The target is a MaoC-like domain-containing protein from Dietzia.

Target sequence: MSSTQCSEFAERTIELSRQDLLDYARAAGDHNPIHLDDEAARALGLDGVIAHGMLTWARVLAEVADWAGGSHKIVRSEVRFANPVPVPMDGVATIVLSARVKDPDPETGYTTVMLTAKNDGAKIYGKAAVTVKP

Starting minibinder sequence: MPRTYRFTLSDGEEVTSTVANGKGVITLGGITFRFDAEDNTFSMEVPESLRNKDIDFAAIFAKLAR

This is the structural model for those sequences.
């Protein structure tokens, strides 16, 4: 009797705090004040401090890795950054992540998931896709 | 006239970087990253030699920023 594996990607929630941004800034050496200082961000037309785009994508990849069975499952990824993710001084920014799981490639067995990530109902990426091995 | 720069990080990892006209290719730890500033896109390709290793994406992305 063959085992039927669920290929659905259950919706996930990613939370980012100002402390997460500080930790990433320290690790990356990226102290651009747009990620640290509300007034600097507002001077550029934003509502306040925003998360690093690459930090948001790293968190998304971690969720896909968890779904796929490990980070070693990810063979490639691509993303187009579209909208910023404001992070409040108190509390968290929330990213709601969903995906459409495509049928496996019959030649390779690789599966591509097409991702949608929303912050306050707005998509933060344009095309966002991750390809995983079985 | 793109130029390729080569660096070795403090932990011994090799980095190559080729950037021209707002587009670039970076290799770090054998993984290939591509970006396009005009399209605001970023992609990653993991070579077969590394597809059995766990990857800490936040850590790798932080290294790319340096």
């Amino acid at each position: 009797m063959s085992s039927t594996q669920c290929s659905e990607f259950a919706e996930r929630t990613i939370e980012l705090s100002r402390q997460d941004l500080l930790d990433y800034a320290r690790a990356a050496g990226d102290h651009n004040p747009i990620h640290l200082d509300d007034e600097a961000a507002r001077a550029l037309g934003l509502d306040g401090v925003i998360a690093h785009g690459m930090l948001t994508w790293a968190r998304v990849l971690a969720e896909v890795a968890d779904w796929a069975g490990g980070s070693h499952k990810i063979v490639r990824s691509e993303v187009r950054f579209a909208n910023p993710v404001p992070v409040p001084m108190d509390g968290v920014a929330t990213i709601v992540l969903s995906a459409r799981v495509k049928d496996p490639d019959p030649e390779t067995g690789y599966t591509t998931v097409m991702l949608t990530a929303k912050n306050d109902g707005a998509k933060i990426y344009g095309k966002a896709a991750v390809t995983v091995k079985p | 006239m793109p130029r390729t720069y080569r660096f070795t990080l403090s932990d011994g990892e090799e980095v190559t970087s080729t950037v021209a006209n707002g587009k670039g290719v970076i290799t770090l730890g054998g993984i290939t990253f591509r970006f396009d500033a005009e399209d605001n896109t970023f992609s990653m390709e993991v070579p077969e030699s590394l597809r059995n290793k766990d990857i800490d994406f936040a850590a790798i992305f932080a290294k790319l920023a340096r």

All structures and effects on binding described here are computed predictions, not measurements.

## Design 1: Three loop positions

What does R51L/N52Q/R66N do to the starting binder?

Result: The combination is predicted to be helpful. Binder Arg51 touches target Val75 and hydrogen-bonds to target Tyr110 and Lys133, but sits near the positive charge of target Arg76. Leu51 gives up those contacts and may relieve the repulsion, while binder Glu48 gains a bond to Tyr110. Binder Gln52 loses its predecessor's bond to Lys133, and Asn66 keeps a bond to the target backbone at Ala27 but not Arg26. The individual effects cannot be separated. This becomes the parent sequence.

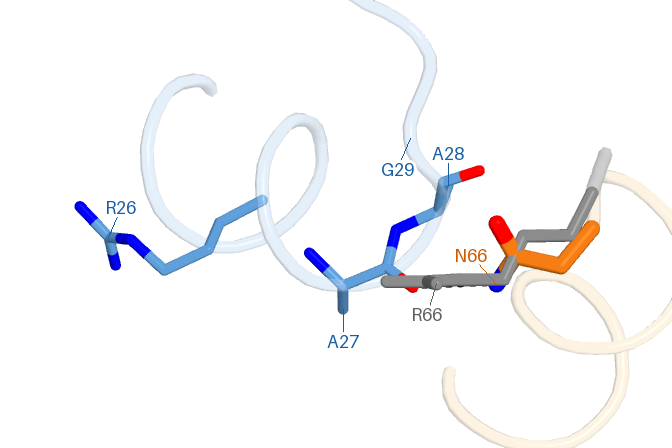
R66N beside target Arg26, Ala27 and Ala28, with the old side chain gray, the new one orange and target residues blue. Dashes in these pictures mark polar contacts in a single prediction; the description keeps to bonds found in a majority of the models.

## Design 2: Adding charges

How does the parent sequence respond to Q52D/A62E/N66R?

Result: Affinity is expected to fall sharply, and the binder can no longer be placed reliably. Binder Ala62 normally rests against target Ala27 and Ala28, a nonpolar spot that may suit a long, charged glutamate poorly. Binder Arg66 is accommodated in the starting design, so suspicion falls more on the other mutations. The parent sequence stays.

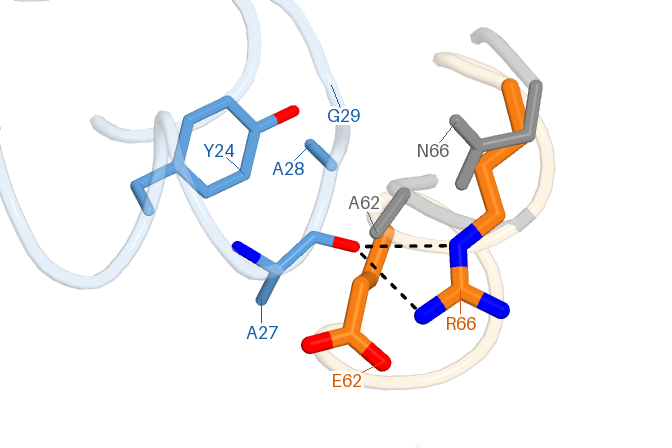
A62E/N66R near target Tyr24, Ala27 and Ala28.

## Design 3: A longer amide

Does N66Q, at the binder's C-terminus, make a difference?

Result: It is predicted to be harmless, with no real gain. Binder Asn66 hydrogen-bonds to the backbone of target Ala27, whereas Gln66 only grazes target Ala27 and Ala28. That bond therefore seems to contribute little. The parent sequence keeps asparagine.

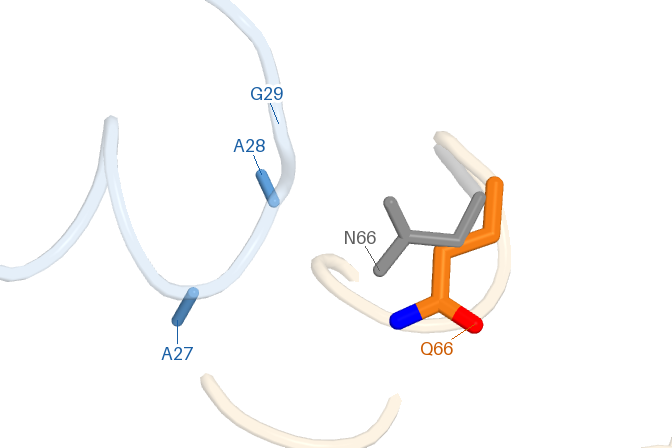
N66Q beside target Ala27, Ala28 and Gly29.

## Design 4: Leucine in the helix

What happens with F57L alone?

Result: This mutation is predicted to be very harmful. Binder Phe57 lies against target Ala58, Leu61, Ser71 and Ile74, and with leucine no dependable complex emerges. Leucine is also hydrophobic, so the site probably needs the size or flat shape of a ring. The mutation is dropped.

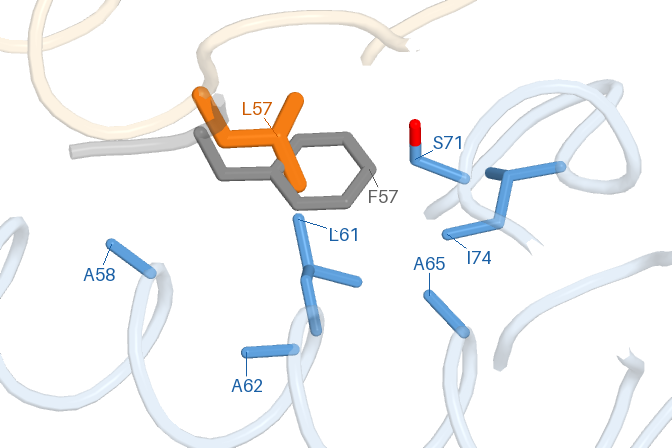
F57L among target Ala58, Leu61, Ser71 and Ile74.

## Design 5: Loop and helix together

How does D54K/I55H/A62M fare?

Result: It is expected to reduce affinity greatly. Binder Lys54 and His55 make the same contacts as their predecessors around target Ser71 and His72. Binder Met62 still touches target Ala27 and Ala28 and now reaches Tyr24, and binder Leu51 gains contact with target Val75 and Lys133. However, binder Phe57 loses target Ala58. The larger methionine may shift the helix, though the contacts hardly explain so large a loss. The parent sequence stands.

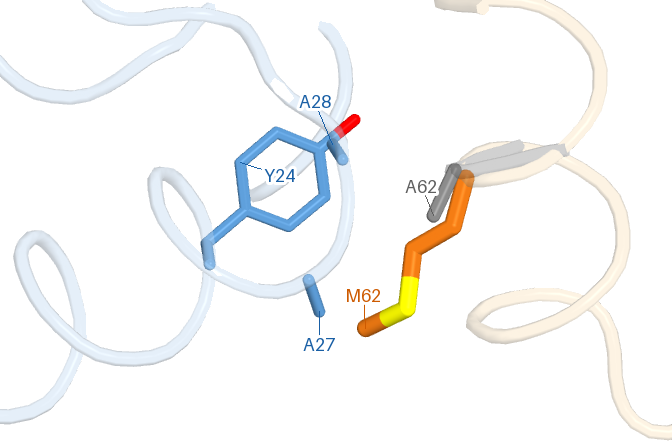
A62M next to target Tyr24, Ala27 and Ala28.

## Design 6: Two rings and a glutamate

What follows from F42A/E45M/F61I?

Result: Together they are predicted to be very harmful, leaving the binder's position uncertain. In the parent sequence, Phe42 on the fifth strand and Phe61 on the helix both meet target Met54 and Trp57, with Phe61 also reaching target Ala58 and Leu61. Shrinking both probably hollows out a shared hydrophobic core. Binder Glu45 has only light contact to lose. None of these mutations is kept.

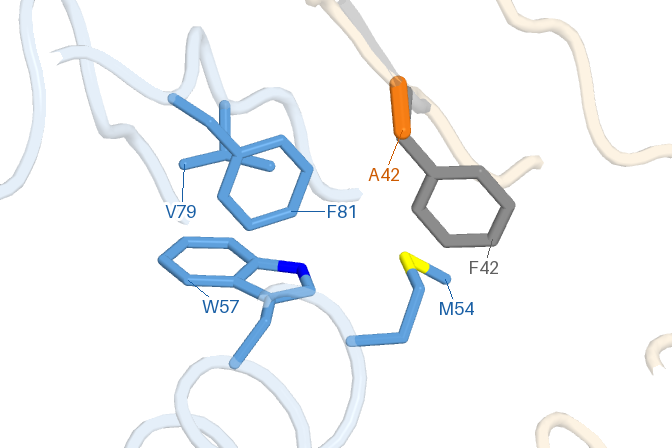
F42A with target Met54, Trp57, Val79 and Phe81.

## Design 7: Strand neighbours and valine

What is the effect of M44H/E45M/F61V?

Result: A large reduction in affinity is expected, with no reliable bound arrangement. Binder Met44 pairs with target Ser77 through backbone hydrogen bonding, which histidine could in principle preserve. Valine, however, cannot cover the hydrophobic surface that binder Phe61 does, making it a plausible but unproven cause. The parent sequence is unchanged.

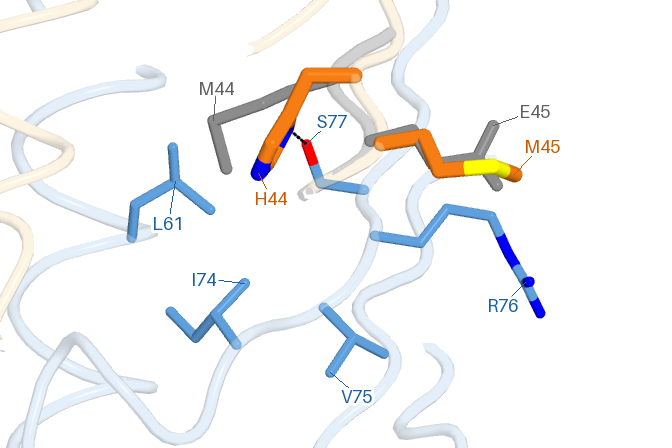
M44H/E45M alongside target Val75, Arg76 and Ser77.

## Design 8: Strand, loop and helix

Where does Y5E/L50A/F57Y take the binder?

Result: This set is expected to enhance affinity. Binder positions 5 and 50 make no lasting target contact before or after. Binder Tyr57 keeps a ring against target Ala58, Leu61 and Ser71 and trades Ile74 for Ala62, consistent with an aromatic preference here. Binder Glu48 swaps its bond to target Tyr110 for a salt bridge with target Lys133, while binder Leu51 and Ala58 settle against target His72 and Tyr24, respectively. No single mutation can take the credit, and all three enter the parent sequence.

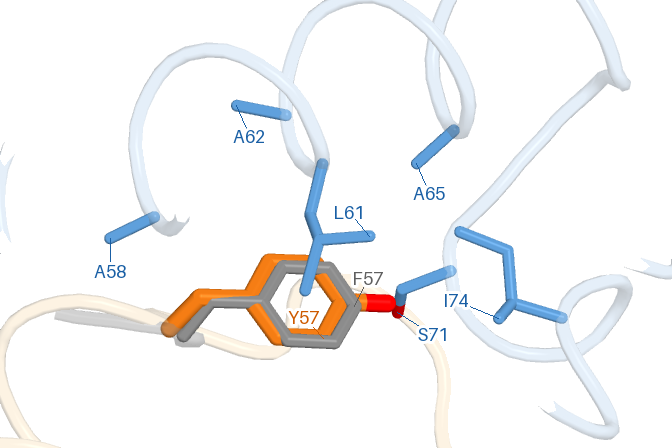
F57Y among target Ala58, Leu61, Ala62, Ser71 and Ile74.

## Design 9: Leucine on the strand

How does E45L compare with the new parent sequence?

Result: It is predicted to be harmful. Binder Glu45 only brushes target Val75 and Arg76, and Leu45 lies more fully against Arg76, but the salt bridge from binder Glu48 to target Lys133 disappears. Negative charge probably suits this positive part of the target better than extra nonpolar contact does. Glutamate stays.

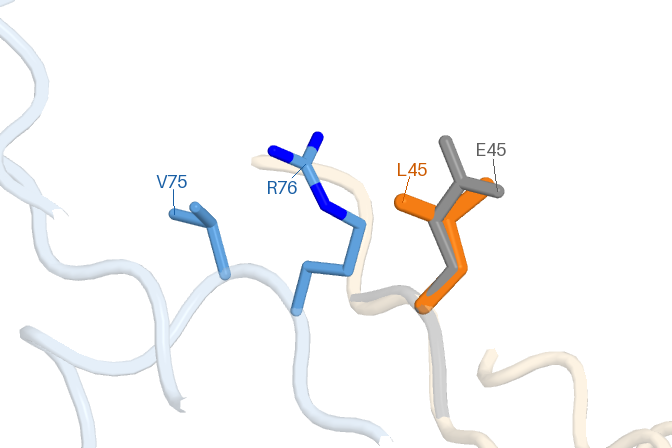
E45L beside target Val75 and Arg76.

## Design 10: Two isoleucines and a tyrosine

What does L51I/F61I/N66Y bring?

Result: The trio is predicted to be very harmful, and the complex cannot be modelled with confidence. In the parent sequence, Leu51 touches target His72 and Lys133, and Asn66 bonds to target Ala27. Either change could matter, but losing the binder's Phe61 ring from target Met54 and Trp57 is the feature shared with designs 6 and 7. These mutations are discarded.

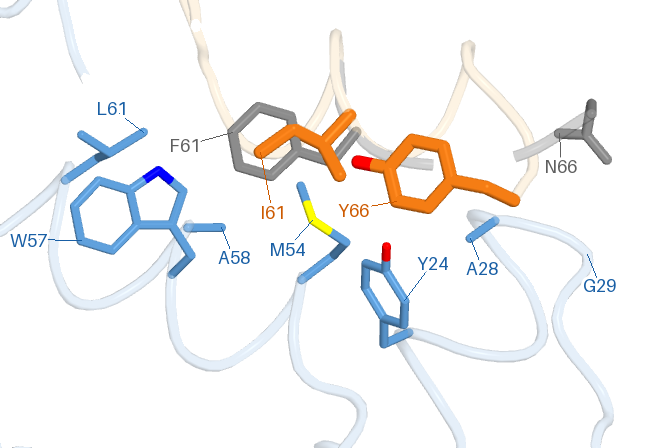
F61I/N66Y with target Tyr24, Ala28, Met54 and Trp57.

## Design 11: Polar swaps and isoleucine

How does the binder take D39E/S43N/F61I?

Result: Affinity is expected to drop steeply. Binder Ile61 still touches target Met54 and Ala58 but no longer reaches Trp57 or Leu61, and binder Phe42 loses Trp57 too, suggesting an underfilled core. Binder Glu48 also loses its salt bridge, and Leu51 exchanges contact with target His72 for a backbone bond to target Lys133. The polar swaps look mild: binder position 39 still skims target Arg80, and Asn43 stays against target Glu78 while adding a bond to the Val79 backbone. The parent sequence is retained.

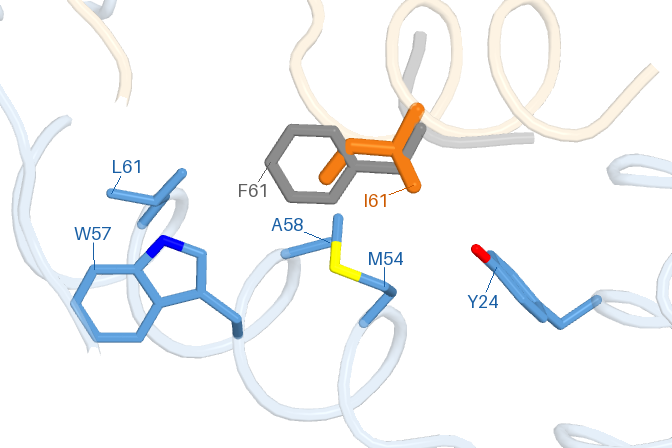
F61I among target Met54, Trp57, Ala58 and Leu61.

## Design 12: Exchanging polar and nonpolar

What comes of Q52M/F61Q/N66M?

Result: These mutations are predicted to be highly harmful, and no trustworthy placement remains. Binder Gln61 would put a polar amide against the hydrophobic patch around target Trp57, a likely cost. Binder Gln52 bonds to target Ser71 and His72 through its backbone, which methionine retains, and the Asn66 bond appears dispensable from design 3. Nothing is carried forward.

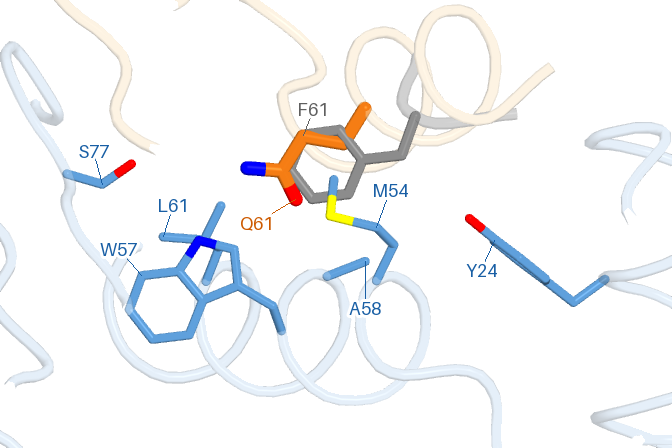
F61Q near target Met54, Trp57, Ala58 and Leu61.

## Design 13: Tyrosine beside glycine

How does K53L/F61Y/A62G turn out?

Result: It is expected to reduce affinity severely, with no well-defined complex. Binder Tyr61 keeps a ring but may bury a hydroxyl without a partner. Gly62 removes the methyl group facing target Ala27 and Ala28 and may loosen the helix, while Leu53 replaces a lysine lying against target His72. Any of these could contribute. The parent sequence stays.

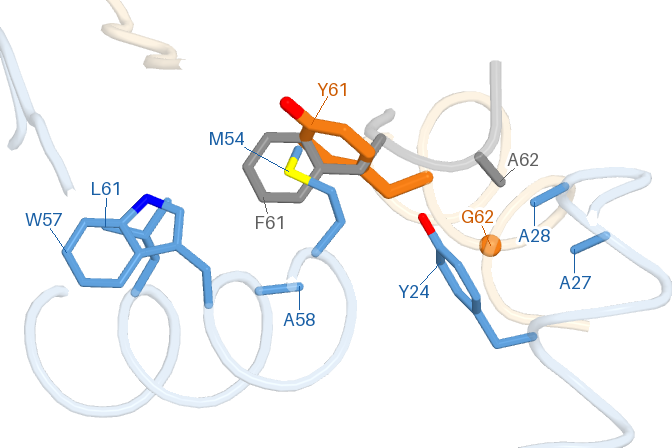
F61Y/A62G overlaid on the parent's pose, with target Ala27, Ala28, Met54 and Trp57.

## Design 14: Prolines and methionine

What does F42P/L51M/A62P do?

Result: The set is predicted to be very harmful, and the binder finds no convincing position. Proline lacks a backbone NH, so at binder position 42 it probably disrupts pairing with target Val79, besides removing a core ring. At position 62 it may distort the helix. Any effect of L51M near target His72 is masked, and all three mutations are dropped.

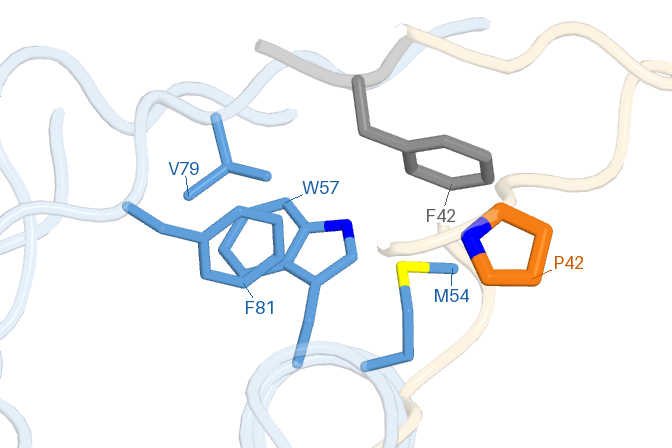
F42P overlaid on the parent's pose, with target Met54, Trp57, Val79 and Phe81.

## Design 15: Strand, helix and tail

What is the outcome of M44N/A62Y/N66K?

Result: Greatly reduced affinity is expected, and the bound arrangement becomes uncertain. Tyrosine may not fit where binder Ala62 approaches target Ala27 and Ala28. Asparagine is also a poor strand former and could weaken the pairing of binder position 44 with target Ser77. The parent sequence remains as it is.

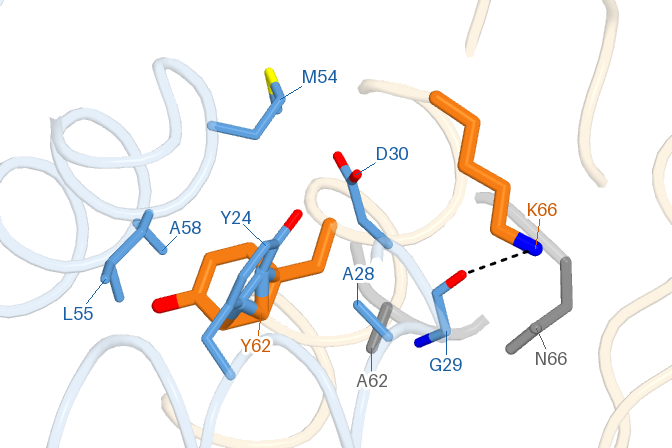
A62Y/N66K near target Tyr24, Ala28, Asp30 and Met54.

## Design 16: Arginine in a loop

Does the binder mutation G29R change anything?

Result: It is predicted to be helpful. Neither glycine nor arginine at this position contacts the target consistently. Elsewhere, binder Tyr57 loses contact with target Ala62, and binder Asn66 loses its bond to target Ala27, so the contacts do not explain the gain. G29R joins the parent sequence.

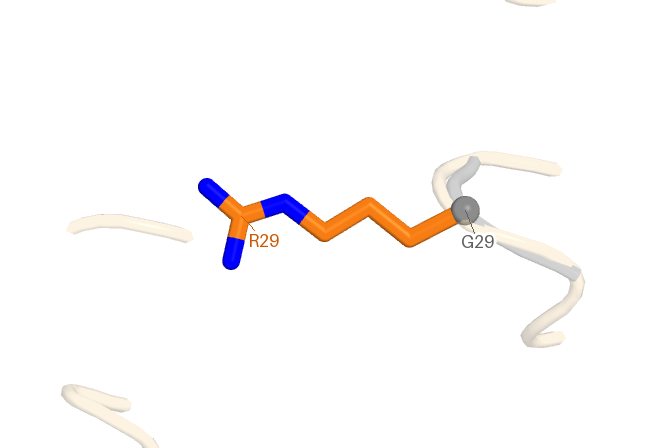
G29R, with no target residue close enough to be drawn.

## What the predictions favor

Design 16 is the best overall and is predicted to bind far better than the start. It carries Y5E/G29R/L50A/R51L/N52Q/F57Y/R66N.

Final sequence: MPRTERFTLSDGEEVTSTVANGKGVITLRGITFRFDAEDNTFSMEVPESALQKDIDYAAIFAKLAN

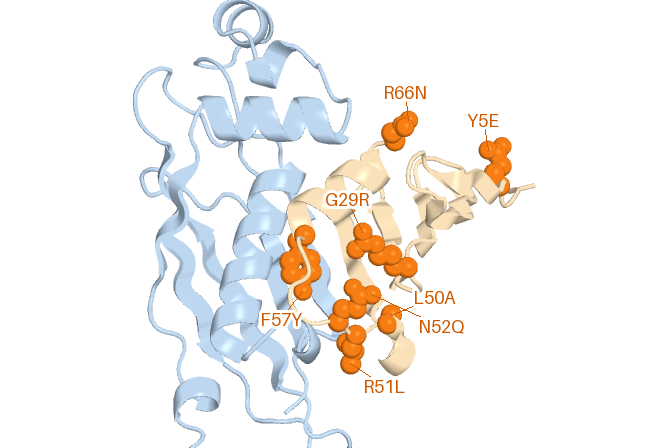
The whole final complex, with the target pale blue, the binder pale orange and side chains that differ from the start as orange spheres.

The predictions favor a binder strand whose residues 40, 42, 44 and 46 pair backbone to backbone with target Phe81, Val79, Ser77 and Val75. Beside it, binder Phe42 and Phe61 cover target Met54 and Trp57, and phenylalanine or tyrosine at binder position 57 meets target Ala58, Leu61 and Ser71. Small, helix-friendly alanine suits binder position 62, opposite target Ala27 and Ala28.

At the edge, the predictions favor acidic side chains: in the final model, binder Glu45 and Glu48 form salt bridges with target Arg76 and Lys133, and nearby binder position 51 is uncharged. The binder's following loop holds target Ser71 and His72 largely through its backbone, while position 66 accepts either amide.

Single mutations argue against leucine at binder positions 45 and 57. Every design that replaces binder Phe42, Met44, Phe61 or Ala62 is predicted to bind far worse, although always with other mutations present. The predictions thus favor keeping those residues, and avoiding smaller or polar side chains in the aromatic core, bulk or charge at position 62, and proline in the contacting strand or helix.